How can one small protein cover exposed aromatic rings while also accommodating the arginines and lysine around them? Nonpolar surfaces favor burial, whereas charged groups need water or a polar partner. This site on bacterial tRNA-specific adenosine deaminase presents both to a helical minibinder of 89 residues. All structures and binding effects here are computed estimates, which only experiments could confirm.

Target sequence: MGTDATPLPPPGAGDDARPGPVLSDHKAMGLALEEATAAMGHGDVPVGAVALLAGKVLAARHNEREARGDPTAHAELLALSDASAALGTWRLSDVTLVVTLEPCTMCAGALIASRLGRLVFGATDLKAGACGSLYNLCVDPRLNHEVPVTAGLRAAEASAQLWEFFADRRRAADNQLGYQHPGRRSIRPPRAP

Starting binder: MVELSEEEKERLLEYLNGVMLRAYEEHLERGEEPSDEDYAEEIARLVRELAERVFPGESPEEVFERVLAFLAEEGYDDLRRALEEYLRR

Every mutation is made in the binder, on the best design so far, called the template.

## Mutant 1: Y76->D

Loop residue Y76 hydrogen-bonds to target W163 and rests against both it and A167. What does Y76->D do?

The mutant is predicted to bind more tightly and becomes the template. D76 forms a salt bridge with target R170, the pose shifts, and binder L79 also reaches R170. Pairing with the arginine appears to be worth more than the tyrosine's contacts.

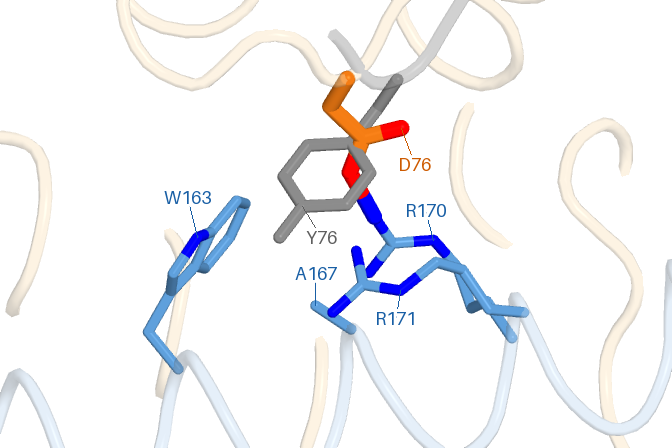
Y76->D near target W163, A167, R170 and R171, with the old side chain gray, the new one orange and target residues blue. Each close-up shows one of several predicted models, with close polar atoms joined by dashes; a bond that most other predictions lack is treated as absent in the text.

## Mutant 2: L21->F

In helix 1, L21 sits against target V45 and F166. How does the larger, aromatic side chain of L21->F fare?

Predicted binding is about the same, so the template stays. F21 keeps both contacts and adds target L101 and K127, but the binder shifts and its L79 leaves target R170. The gains and the loss may cancel.

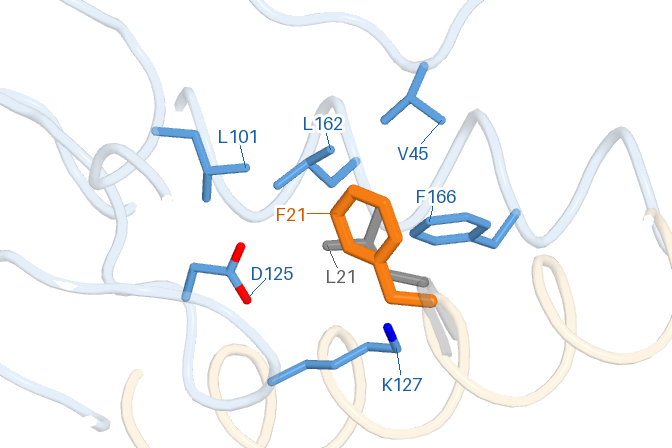
L21->F among target V45, L101, K127 and F166.

## Mutant 3: L21->M

What if L21->M offers target V45 and F166 a flexible, unbranched side chain in place of leucine?

This mutant is predicted to bind far more weakly and is set aside. It has no reliable bound arrangement, so contacts cannot explain why such a mild substitution costs so much on this template.

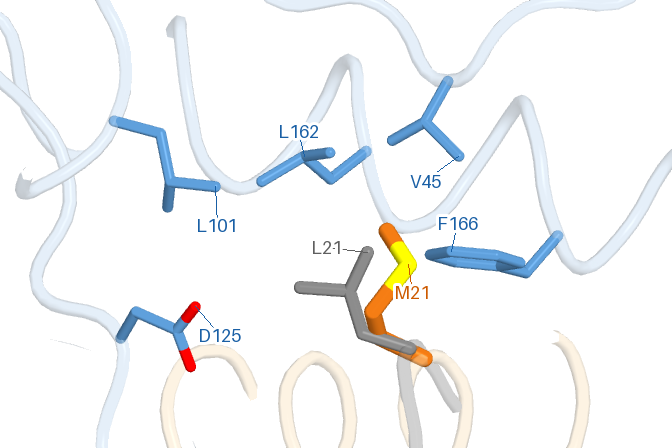
L21->M overlaid on the template's pose, near target V45, L101 and F166.

## Mutant 4: E25->Q

E25, in helix 1, makes a salt bridge with target R65. What follows when E25->Q keeps the shape but removes the charge?

Much weaker binding is predicted, and E25 stays. The mutant cannot be placed on the target with confidence. Glutamine can still form hydrogen bonds, which suggests that the negative charge itself is what matters opposite the arginine.

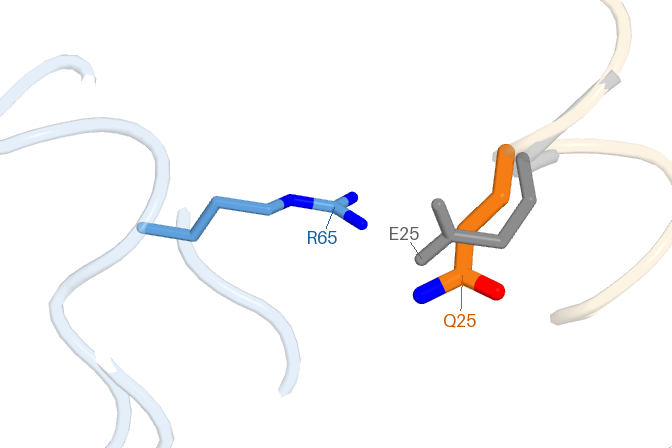
E25->Q overlaid on the template's pose, beside target R65.

## Mutant 5: E74->F

E74, in helix 3, only grazes target W163. Does placing a ring there with E74->F make a difference?

Modelled binding hardly changes, and the mutation is not kept. F74 does settle against the tryptophan, with a shift in pose. Several binder residues already cover that ring, so another may add little.

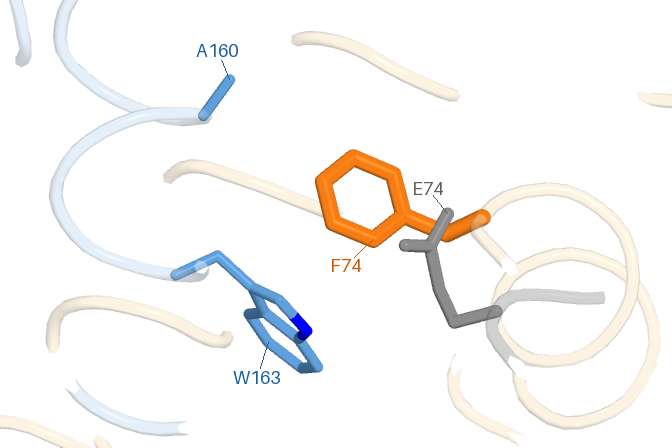
E74->F near target A160 and W163.

## Mutant 6: Y24->D

Y24, in helix 1, lies against target V45, F165 and F166 and hydrogen-bonds to R169. What is the effect of Y24->D?

The mutant is predicted to bind about as tightly as the template, which is retained. D24 touches target F166 and forms a salt bridge with R169, while binder N17 loses its packing against target W163. The charge pair plausibly makes up for the missing ring.

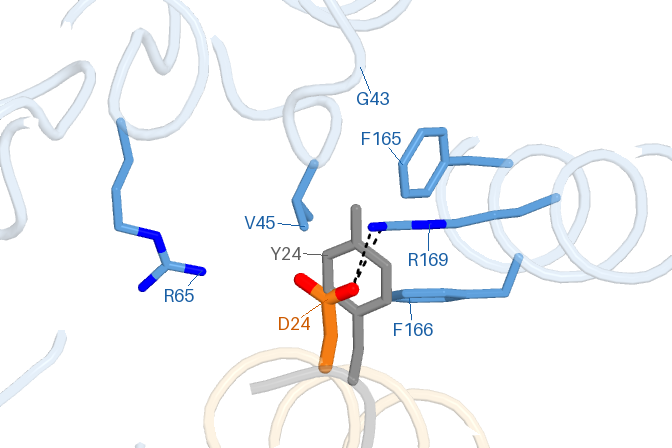
Y24->D with target V45, F165, F166 and R169.

## Mutant 7: L46->K

From helix 2, L46 leans on target K127. How does the site respond to L46->K?

The prediction is for far weaker binding, so L46 remains. No dependable pose emerges. Leucine can lie along the hydrocarbon stem of the target's lysine, whereas a second lysine probably brings repulsion between like charges.

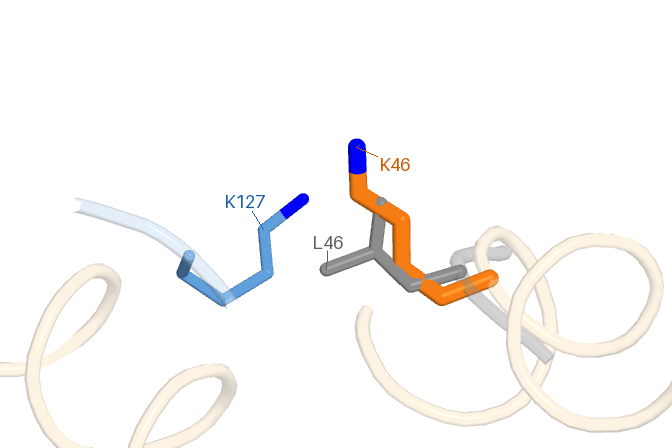
L46->K overlaid on the template's pose, beside target K127.

## Mutant 8: Y15->F

Y15, in helix 1, makes only glancing contact with target L126 in the template. What happens when Y15->F removes its hydroxyl?

This mutant is predicted to bind more tightly, and F15 joins D76 in the template. The ring now rests on target L126, and binder E74 gains a hydrogen bond to target W163. A wholly nonpolar ring likely suits the leucine better, though the distant bond may contribute.

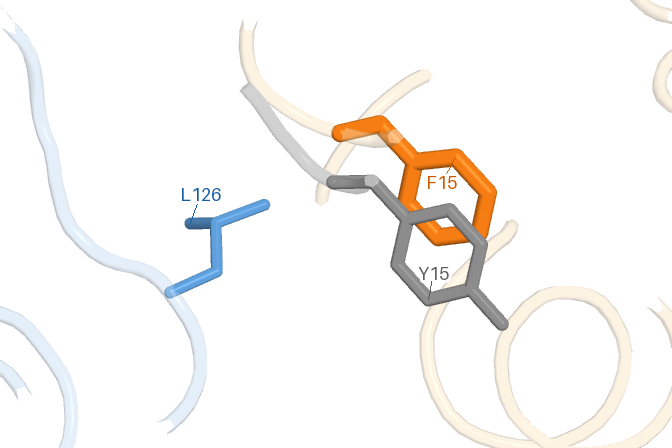
Y15->F beside target L126.

## Mutant 9: L13->Y

L13, in helix 1, nestles against target S159, A160 and W163. What does the aromatic ring of L13->Y bring?

Predicted binding falls sharply, and the template keeps leucine. The mutant's placement is uncertain. Small serine and alanine side chains let helices approach closely, so there may be no room for a rigid tyrosine.

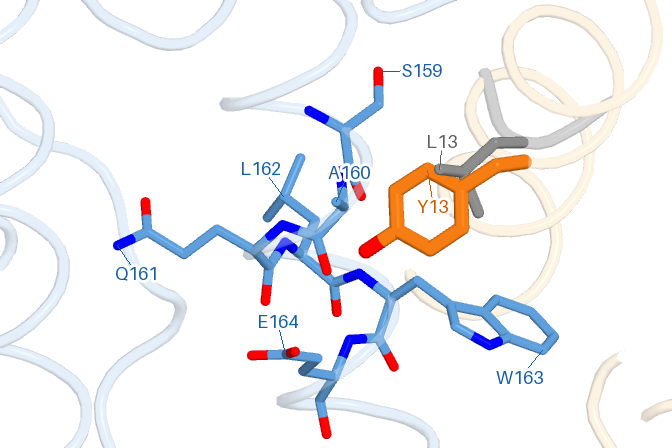
L13->Y overlaid on the template's pose, near target S159, A160 and W163.

## Mutant 10: L21->M

L21 still touches target V45 and F166. How does L21->M fare now that the template carries F15?

It is predicted to bind about equally well and is not carried forward. M21 contacts target L101 and F166, and binder E74 loses its hydrogen bond to target W163. Methionine can apparently fit, so its earlier result may reflect the surrounding sequence or uncertainty in the prediction.

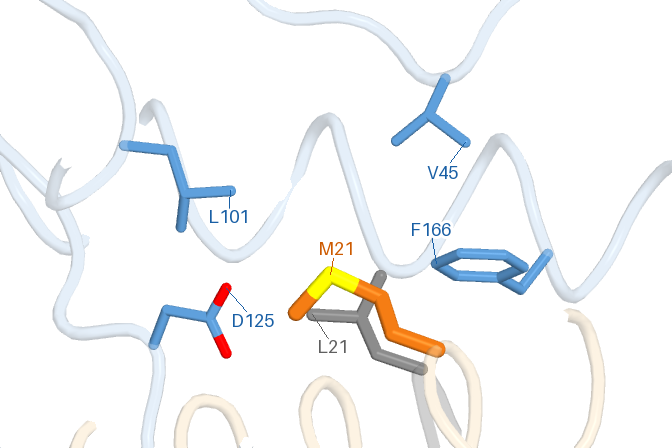
L21->M among target V45, L101, D125 and F166.

## Mutant 11: L16->E

L16, in helix 1, covers part of target W163. What comes of introducing a charge with L16->E?

The mutant is predicted to bind more weakly and is dropped. E16 still touches the tryptophan, but a carboxylate is costly to remove from water and probably makes a poorer cover for the ring.

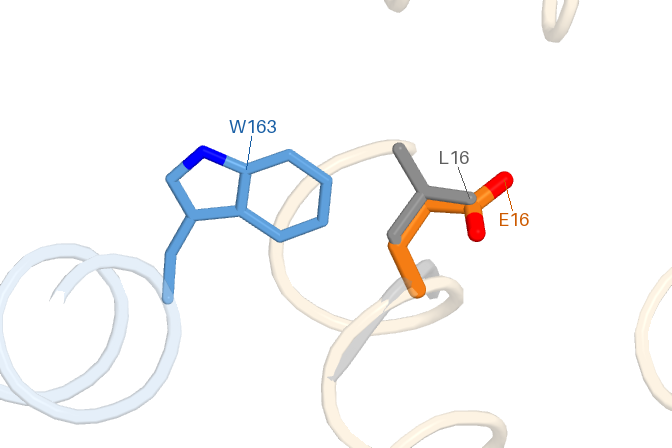
L16->E beside target W163.

## Mutant 12: L13->W

How does L13->W compare with the leucine that meets target S159, A160 and W163?

Binding is predicted to be much weaker, leaving the template unchanged. There is no trustworthy pose to inspect. Taken with the tyrosine result, this suggests that position 13 is too confined for large aromatic groups.

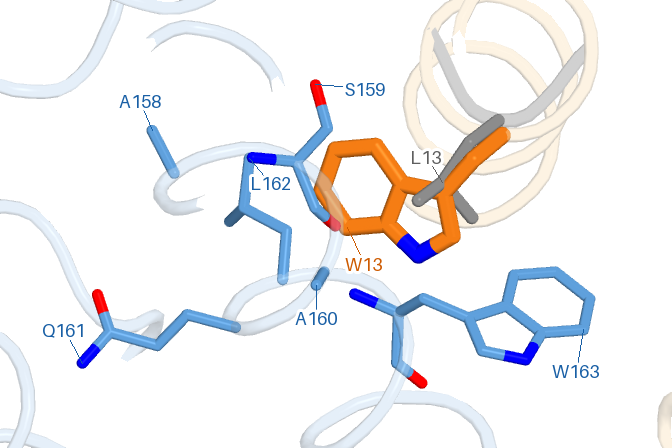
L13->W overlaid on the template's pose, near target S159, A160 and W163.

## Mutant 13: Y24->R

In this template, Y24 contacts target V45, F166 and R169, hydrogen-bonding to the last. What does Y24->R do?

The mutant is predicted to bind far more weakly, so Y24 stays. Its contacts cannot be assigned reliably. Since aspartate is tolerated here and arginine is not, repulsion from target R169 is a likelier cause than loss of the ring alone.

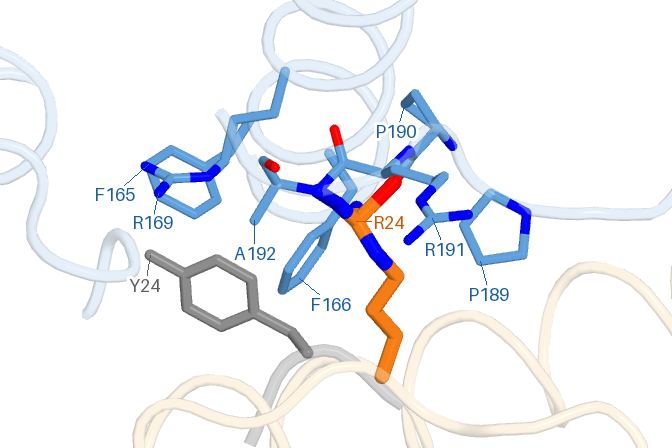
Y24->R with target F165, F166, R169 and R191.

## Mutant 14: E14->K

E14, in helix 1, skims target A123, T124, L126, A155 and S159. Does reversing its charge with E14->K matter?

Weaker binding is predicted, and E14 is retained. K14 makes closer contact with target T124 and L126, so the contacts offer no clear reason for the decline.

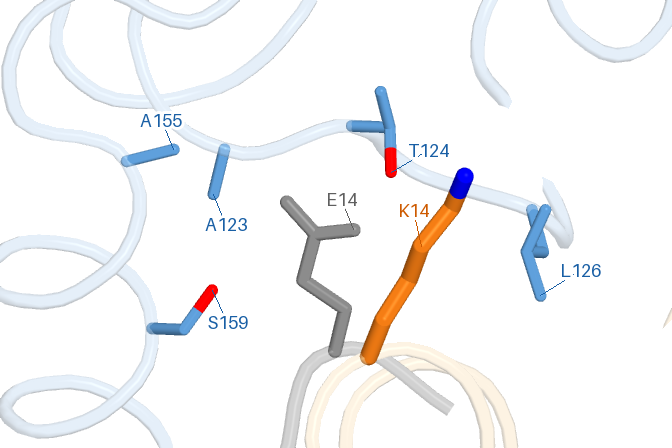
E14->K near target A123, T124, L126, A155 and S159.

## Mutant 15: L79->D

L79, in helix 4, now just brushes target R170. What happens when L79->D puts an acid there?

This mutant is predicted to bind more weakly and is not kept. D79 forms a salt bridge with the arginine, but the pose shifts and binder E74 loses its hydrogen bond to target W163. With binder D36 and D76 already near that arginine, another acid may crowd like charges together.

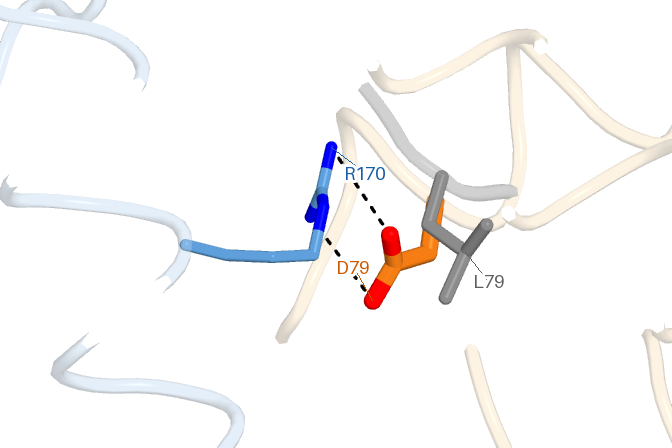
L79->D beside target R170.

## Mutant 16: N17->A

N17, in helix 1, hydrogen-bonds to the target backbone at S159 and W163 and touches L162 and W163. What results from trimming it with N17->A?

The mutant is predicted to bind far more tightly and becomes the template. A17 sits against target S159, as does binder E14, and binder L21 reaches target L101. Binder R22 loses its close like-charge approach to target K127, although the F15 contact and E74 hydrogen bond also disappear. Small, helix-favoring alanine may let the whole helix seat better, outweighing the lost bonds.

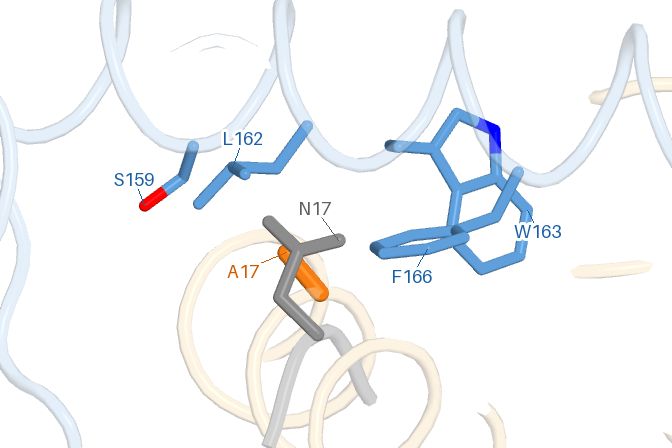
N17->A with target S159, L162, W163 and F166.

## Mutant 17: D76->Y

Loop residue D76 pairs with target R170. With F15 and A17 in the binder, what does the reversal D76->Y do?

Predicted binding weakens greatly, so D76 stays. Y76 regains its hydrogen bond to target W163 and touches W163, A167 and R171. Binder A17 and L21 also pick up target W163 and V45, respectively. These additions apparently cannot replace the salt bridge.

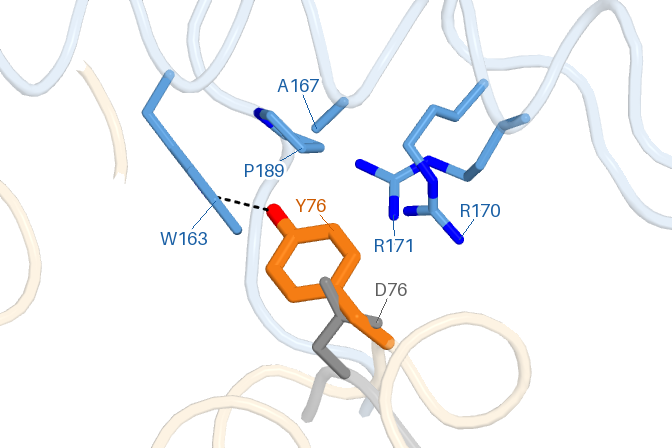
D76->Y near target W163, A167, R170 and R171.

## Mutant 18: M20->D

M20, in helix 1, lies across target W163 and F166. How does the short, charged side chain of M20->D fare?

It is predicted to bind much more weakly, and M20 is kept. D20 touches both rings and pairs with target R170, while binder E14 gains hydrogen bonds to target T124. However, binder L21 and L79 lose target L101 and R170, respectively. Burying a charge against the rings probably costs more than the new bonds repay.

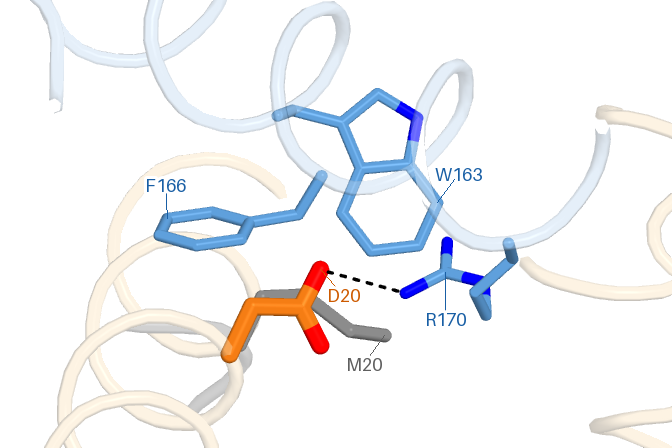
M20->D with target W163, F166 and R170.

## What this target wants

The best design carries Y15->F + N17->A + Y76->D. Its interface is modelled with confidence, and it is predicted to bind far more tightly than the start.

Final binder: MVELSEEEKERLLEFLAGVMLRAYEEHLERGEEPSDEDYAEEIARLVRELAERVFPGESPEEVFERVLAFLAEEGDDDLRRALEEYLRR

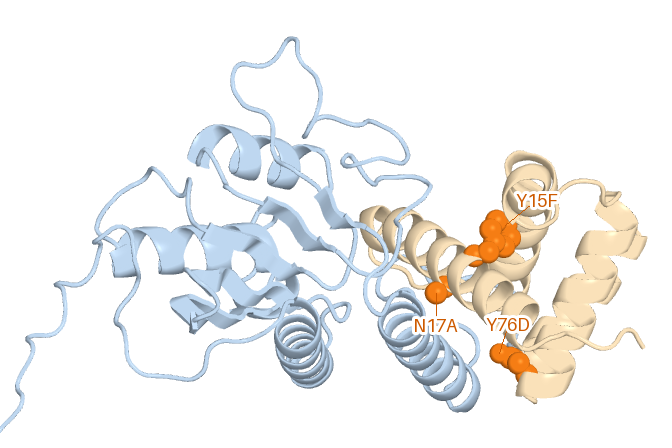
The final complex, with the target pale blue, the binder pale orange and the side chains that differ from the start as orange spheres.

The predictions favor a nonpolar face on binder helix 1 over target W163 and F166, with leucine at 13 and 16, methionine at 20 and a small alanine at 17. Phenylalanine is preferred to tyrosine at 15. Position 21 accepts leucine or phenylalanine, with mixed results for methionine, while 24 takes either tyrosine or an aspartate that pairs with target R169.

Around that face, they favor acids placed opposite the target's arginines, especially binder E25 at target R65 and binder D76 at target R170. They disfavor large rings at binder position 13, acids at 16, 20 and 79, and positive charges at 14, 24 and 46. An added contact or salt bridge does not by itself improve predicted binding, so weigh each against what it buries and what it displaces.